Client: What surface of the target does the binder cover?

Consultant: A mostly helical face of a MerR family transcriptional regulator from Pseudomonadota, where hydrophobic side chains lie among charged ones. All structures and binding effects here are computed, not measured in a laboratory.

Client: The target sequence is: MTKQEFLISADLQEQTLEFWLEQRWLIPDETATEARFTDCDIARASLIHDLQRDFGVNDAGVALILHLVDQLHGVREALSLLEETTSLKSRG

The starting minibinder, our first template, is: SEKLDRLVERIAEYFELARRERGDDEDDEDEDDIIADAIIAANIILAAVEGDEEAFEIAERHIEDNDEDFEEFMELYDRVKRELQ

The predicted pose of the binder on its target:
């Protein structure tokens, strides 16, 4: 979906989306020439909204929680084996 | 609690959609596994955000049932707890 469609579906303002992208709270598919948003991104945005609105989590907390959620899901583990294994092992 | 139930639902929906978008089209993946992961994540969040020791014990119990993620869970939880304090 387009950026404008995503803003409406995820109940976001553009400047909020720009902030979330800068913080890497959302990681849209960048293989295209323009950012593309999916239903997965909507679900992730809904999670972020709940953390902020229902639990009062600050920005630092959101970043950490999203990292934790991604690790538990296993999606990041597969990607980490391909991309971040060399980087993380050299740093520990 | 009602907060926990809502968080589990949000995370479960996110996990299911994320798996589908990886091109992971084996629809025989148990819905129970997705919900179990969502319960673990939700309780870790409650433990980290509110210092809820009961939520921590619930998350730990679910992780121990899966064994292979236990040490990663403990290390990640310690990092989250330190950074949120």
């Amino acid at each position: 979906m387009t950026k404008q469609e995503f803003l409406i579906s995820a109940d976001l303002q553009e400047q909020t989306l720009e902030f979330w992208l800068e913080q890497r709270w959302l990681i849209p598919d960048e293989t295209a020439t323009e950012a593309r948003f999916t239903d997965c991104d909507i679900a992730r945005a809904s999670l972020i909204h709940d953390l902020q609105r229902d639990f009062g989590v600050n920005d630092a907390g959101v970043a950490l929680i999203l990292h934790l959620v991604d690790q538990l899901h296993g999606v990041r583990e597969a990607l980490s084996l391909l991309e971040e294994t060399t980087s993380l092992k050299s740093r520990g | 609690s009602e907060k926990l139930d809502r968080l589990v639902e949000r995370i479960a929906e996110y996990f299911e959609l994320a798996r589908r978008e990886r091109g992971d089209d084996e629809d025989d993946e148990d819905e129970d596994d997705i919900i179990a992961d969502a319960i673990i994540a939700a309780n870790i969040i409650l433990a980290a955000v509110e210092g809820d020791e009961e939520a921590f014990e619930i998350a730990e119990r679910h992780i121990e049932d899966n064994d292979e993620d236990f040490e990663e869970f403990m290390e990640l939880y310690d990092r989250v707890k330190r950074e949120l304090q």

What happens in round one, with E21D/R22Y/I45R?

Consultant: Binder Glu21 hydrogen-bonds to target Thr38 and touches Cys40, Arg22 grazes the target around His73, and Ile45 packs against target Ile65. The result is a large predicted loss, with no reliable pose. Putting a charge against Ile65 may be costly, but these replacements cannot be separated.

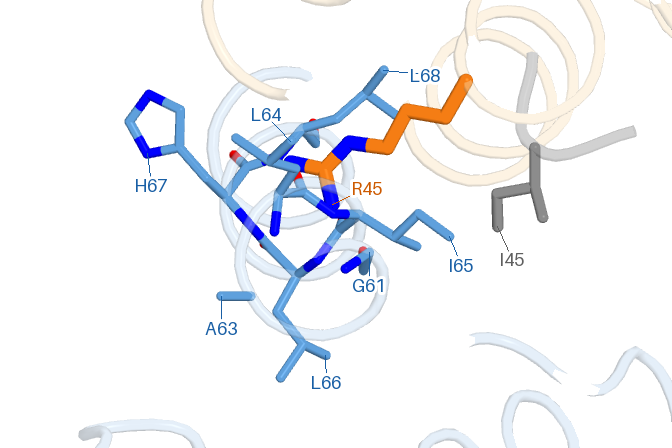
I45R overlaid on the earlier pose near target Leu64, Ile65 and Leu68, with the old side chain gray, the new orange and target residues blue. The close-ups each come from a single predicted structure, whose polar contacts are dashed; only those that persist from model to model count as bonds in the text.

Client: And Y14E/A41D?

Consultant: Binder Tyr14 lies against target Cys40, Ala43, Arg44 and Val69, hydrogen-bonding to Arg44 and Asp70. Binder Ala41 brushes target Val69 and Leu72. The pair is expected to reduce affinity sharply, and no convincing complex forms. Losing the ring and bringing acids to hydrophobic surface could both contribute.

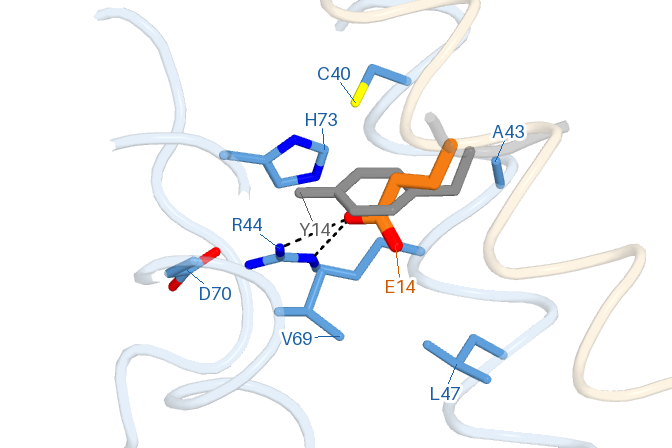
Y14E beside target Cys40, Ala43, Arg44, Val69 and Asp70.

Client: What about E68F/F73Y?

Consultant: Neither binder Glu68, in a loop, nor Phe73, in helix 4, steadily contacts the target. The change is predicted to be neutral, so the template stays. Tyr73 reaches target Leu72 while Phe68 finds no lasting partner, and gains along helix 4 may be offset by lost contacts with target Phe55 and Val57.

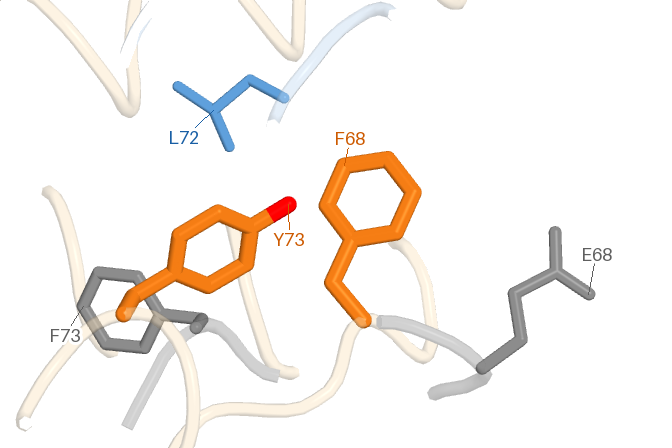
F73Y and E68F with target Leu72.

Client: How does E72R/E83Y fare?

Consultant: Both are in binder helix 4, where Glu72 has no regular partner and Glu83 rests on target Leu64. The variant underperforms in silico. Arg72 only skims target Gln71, and Tyr83 sits on Ala60 instead of Leu64, perhaps a poorer fit for a bulky ring.

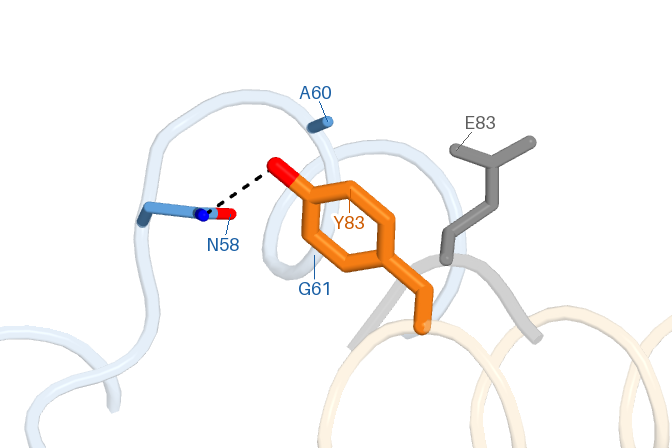
E83Y near target Asn58, Ala60 and Gly61, with the old binder overlaid on the new pose.

Client: And R19S/E83V/L84T?

Consultant: Binder Arg19 grazes target His73, Glu83 lies on Leu64, and Leu84 covers Gly61 and Leu64. This is a predicted gain and becomes the template. Ser19 hydrogen-bonds to target His73, Val83 packs on Ala60 and Leu64 with a backbone hydrogen bond to Asn58, and Thr84 makes little contact. Compact valine plausibly suits this nonpolar patch, though the credit is shared.

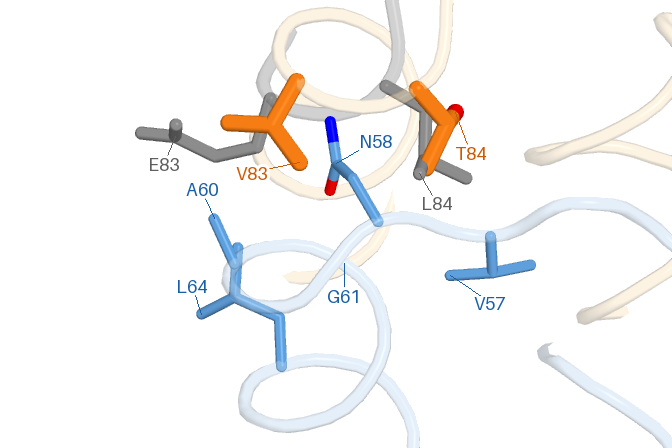
E83V and L84T near target Asn58, Ala60, Gly61 and Leu64, with the old binder overlaid on the new pose.

Client: What does A18M/E68F do?

Consultant: Binder Ala18 hardly reaches target Cys40, and Glu68 is still unengaged. The pair is expected to enhance affinity greatly and is carried forward. Met18 spans target Cys40 and His73, Phe68 settles against Leu72, Val75, Arg76 and Leu79, and binder Asp33 and Asn66 engage target Arg76. The added hydrophobic burial probably helps, but E68F brought no gain alongside F73Y, so context seems to matter.

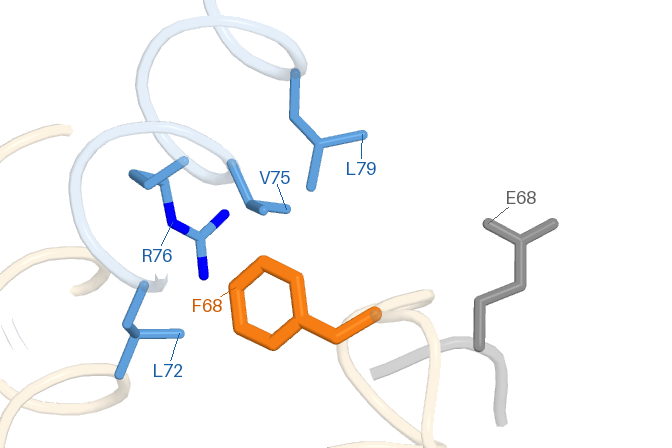
E68F with target Leu72, Val75, Arg76 and Leu79.

Client: What about R6F/F15Q/L46V?

Consultant: Binder Arg6 forms a salt bridge with target Asp54, Phe15 contacts Val69, Leu72 and His73, and Leu46 now only brushes Phe55. The set is predicted to be harmless but no better, and is not kept. Phe6 loses touch, Gln15 retains target Val69, and Val46 meets Phe55, so losses and gains may cancel.

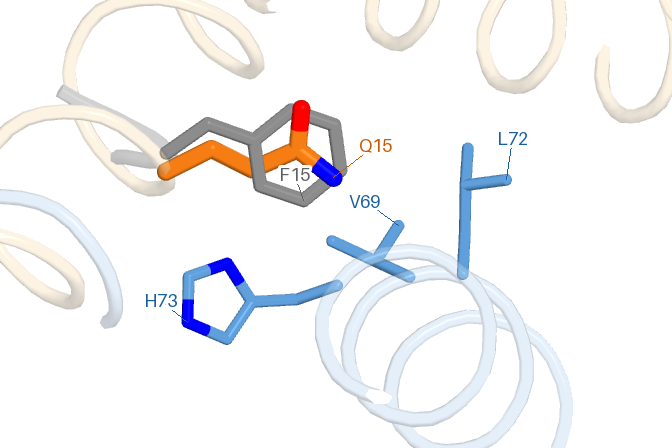
F15Q beside target Val69, Leu72 and His73.

Client: And F68W alone?

Consultant: Binder Phe68 sits against target Leu72, Val75, Arg76 and Leu79. Tryptophan is predicted to be harmful. It keeps Leu72 and Val75 but loses the others, suggesting that the larger ring fits less well.

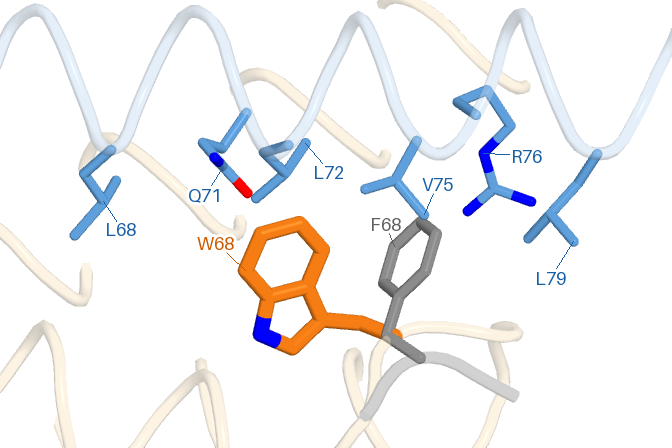
F68W among target Leu72, Val75, Arg76 and Leu79.

Client: How about F15K/E50Y/L76M?

Consultant: Binder Phe15 lies on target Val69, Leu72 and His73, Glu50 skims Phe55, and Leu76 contacts His67 and Leu68. Together they give a predicted loss. Lys15 and Tyr50 hydrogen-bond to the target backbone at Val69 and Phe55 respectively, and Met76 keeps leucine's partners. Reduced cover of target Leu72, which binder Phe73 also leaves, may contribute.

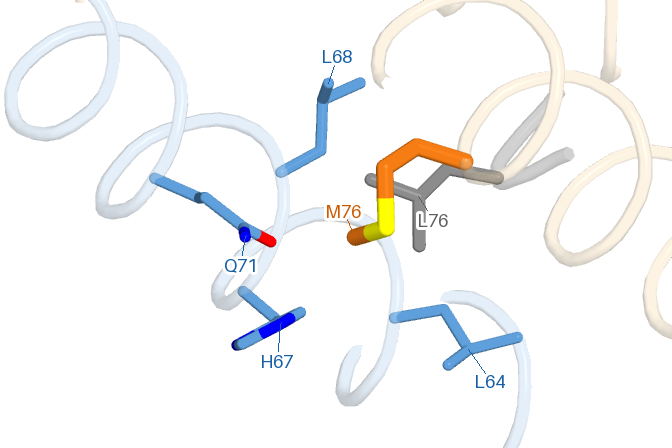
L76M near target Leu64, His67, Leu68 and Gln71.

Client: What does S19T change?

Consultant: In this template, binder Ser19 only lightly touches target His73. Predicted affinity is about the same, and serine stays. Threonine is equally peripheral, so its extra methyl apparently adds little.

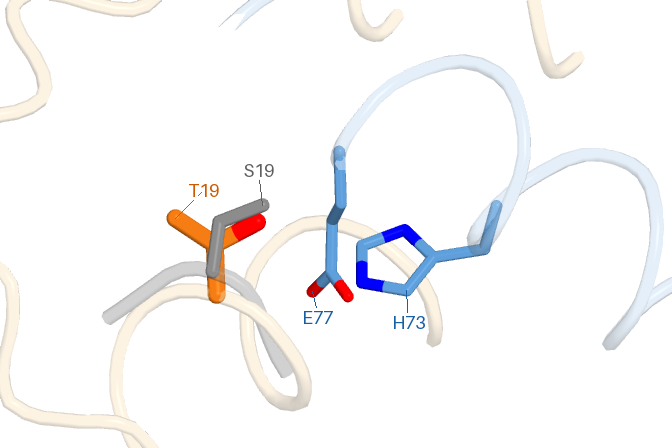
S19T near target His73 and Glu77.

Client: And R22Y/I44E/F68L?

Consultant: Binder Arg22 now pairs with target Glu77, Ile44 packs against Leu68, and Phe68 covers the patch around Val75. This variant underperforms badly in silico, with no dependable pose. It removes a salt bridge and a ring and puts an acid against leucine; any of these could matter.

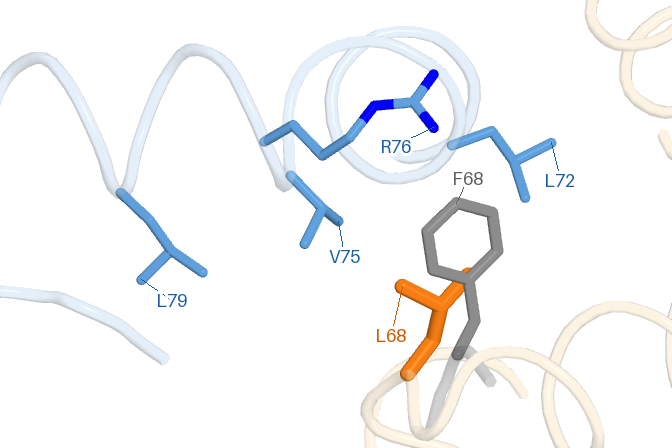
F68L with target Leu72, Val75, Arg76 and Leu79.

Client: What about M18L/D33G/D37E?

Consultant: Binder Met18 touches target Cys40 and His73. Asp33 and Asp37, in helix 2, form salt bridges with target Arg76, and Asp37 also contacts Leu72. The combination is expected to reduce affinity. Leu18 keeps methionine's partners, and Glu37 keeps its bridge while hydrogen-bonding to target His73. Gly33 loses its bridge and may loosen the helix, though its share is unknown.

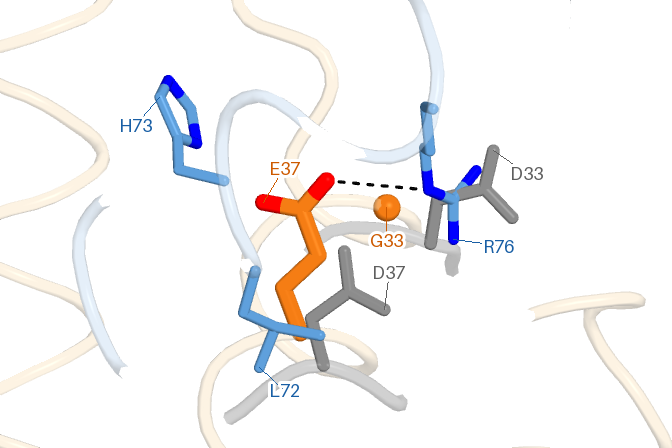
D37E and D33G near target Leu72, His73 and Arg76.

Client: And K3N?

Consultant: Binder Lys3, early in helix 1, lies on target Phe55 and hydrogen-bonds to the backbone of Asp54. Asparagine brings a predicted loss. It still touches Phe55 but lacks the hydrogen bond, probably because it is too short.

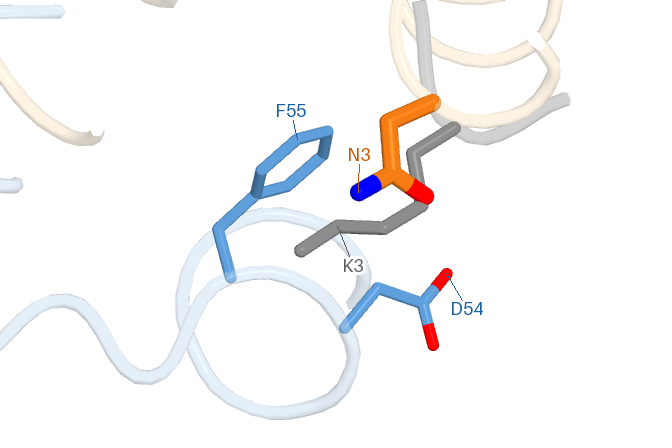
K3N beside target Asp54 and Phe55.

Client: How does L46K fare?

Consultant: Binder Leu46, in helix 2, makes only glancing contact with target Phe55. Lysine outperforms it in silico and joins the template. Lys46 packs against that ring, and binder Glu21 regains its packing on target Thr38 and Cys40. Lysine's long chain may cover the ring while leaving its charge in water.

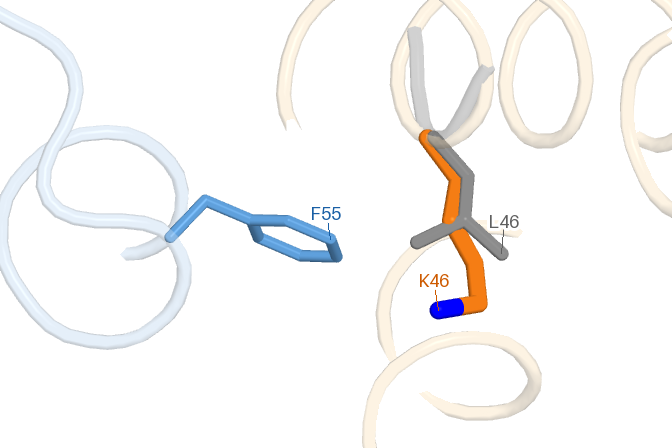
L46K beside target Phe55.

Client: What about R22E/F68R?

Consultant: Binder Arg22 pairs with target Glu77, and Phe68 lies on the patch that includes Arg76. The pair is predicted to be harmful. Neither new residue holds a contact, and binder Asp33 loses its bridge to target Arg76. Each replacement brings a like charge toward a former partner, so repulsion is plausible.

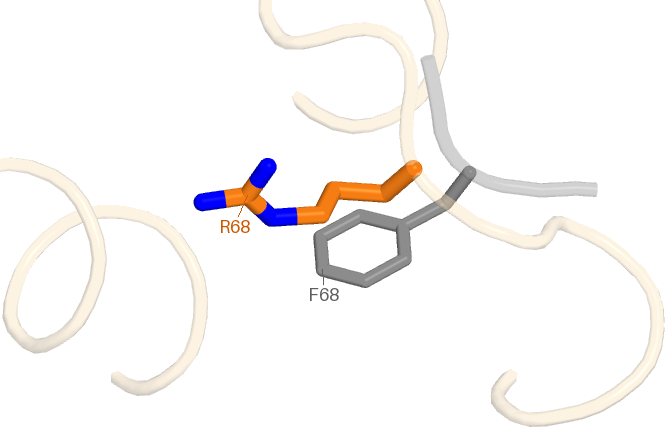
F68R with the old binder overlaid on the new pose, and no target residue close enough to draw.

Client: And D37E by itself?

Consultant: Binder Asp37 contacts target Leu72 and bridges to Arg76. Glutamate underperforms in silico. It keeps both interactions and hydrogen-bonds to target His73, but binder Phe15, Arg22 and Asp33 lose packing. The extra length may unsettle its neighbors.

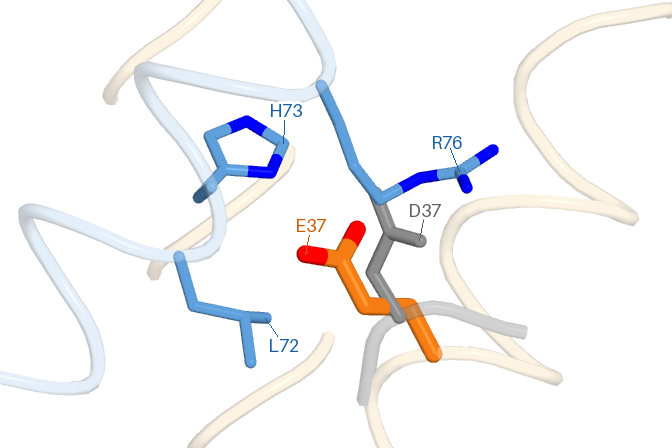
D37E with target Leu72, His73 and Arg76.

Client: What does L17E do?

Consultant: Binder Leu17, in helix 1, rests on target Asp39 and Cys40. The prediction is essentially unchanged, so leucine stays. Glu17 keeps those partners and adds target Ala43, perhaps offsetting its unfavorable closeness to the negative Asp39.

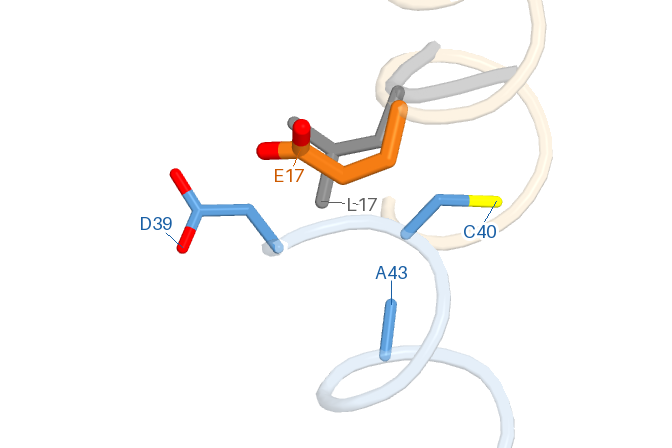
L17E near target Asp39, Cys40 and Ala43.

Client: And F15M/L76M?

Consultant: Binder Phe15 covers target Val69, Leu72 and His73, while Leu76 meets His67 and Leu68. This is predicted to be harmless, without earning a place in the template. Met15 retains only target Leu72, and Met76 adds Leu64. Methionine seems an adequate hydrophobic substitute at both sites.

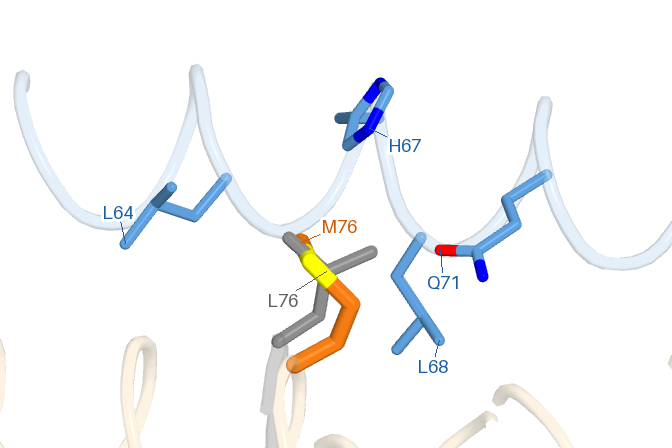
L76M with target Leu64, His67, Leu68 and Gln71.

Client: What about D37M?

Consultant: Binder Asp37 sits against target Leu72 and pairs with Arg76. Methionine is expected to reduce affinity. It touches both but cannot form the salt bridge, and binder Asn66 loses its hydrogen bond to target Arg76. Given glutamate's result, both charge and short length appear to matter.

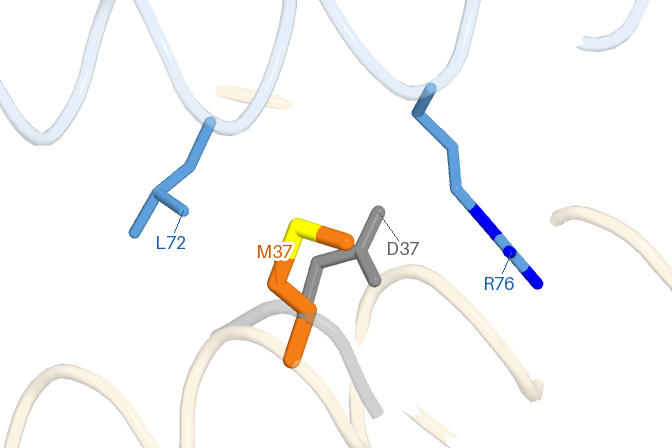
D37M beside target Leu72 and Arg76.

Client: Which design is best overall?

Consultant: The template carrying A18M/R19S/L46K/E68F/E83V/L84T, a large predicted gain over the start, with a confidently modelled interface. Its sequence is: SEKLDRLVERIAEYFELMSRERGDDEDDEDEDDIIADAIIAANIIKAAVEGDEEAFEIAERHIEDNDFDFEEFMELYDRVKRVTQ

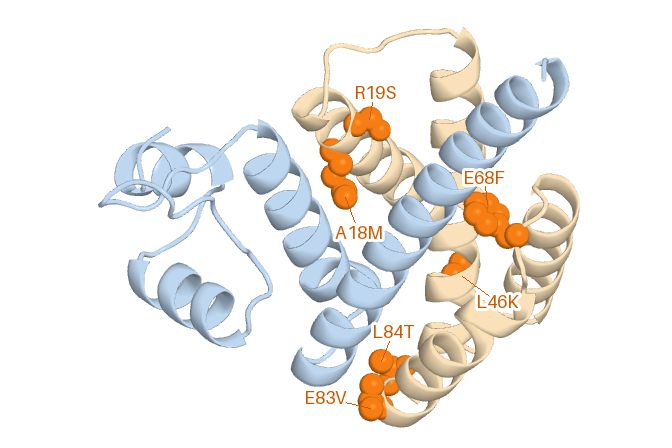
The final complex, with the target pale blue, the binder pale orange and side chains that differ from the start as orange spheres.

Client: So what does this target want from a binder?

Consultant: The predictions favor a hydrophobic core with well-placed charges around it. Binder Tyr14 and Met18 cover the area around target Cys40, while Ile44, Ile45, Leu76 and Val83 line the stretch from target Ala60 to Leu68, although none of these was changed alone. Binder position 68 favors phenylalanine over tryptophan against target Leu72, Val75 and Leu79.

Around that core, the models favor binder lysines at 3 and 46 by target Phe55, and a short acid at 37 facing target Arg76. Binder Asp33 and Arg22 add salt bridges to target Arg76 and Glu77. Binder positions 17 and 19 tolerated the replacements tried.

The predictions argue against shortening binder Lys3 or lengthening Asp37. Less certainly, since these came in combinations, they argue against charges at binder positions 14, 41, 44, 45 and 68, and an acid at 22.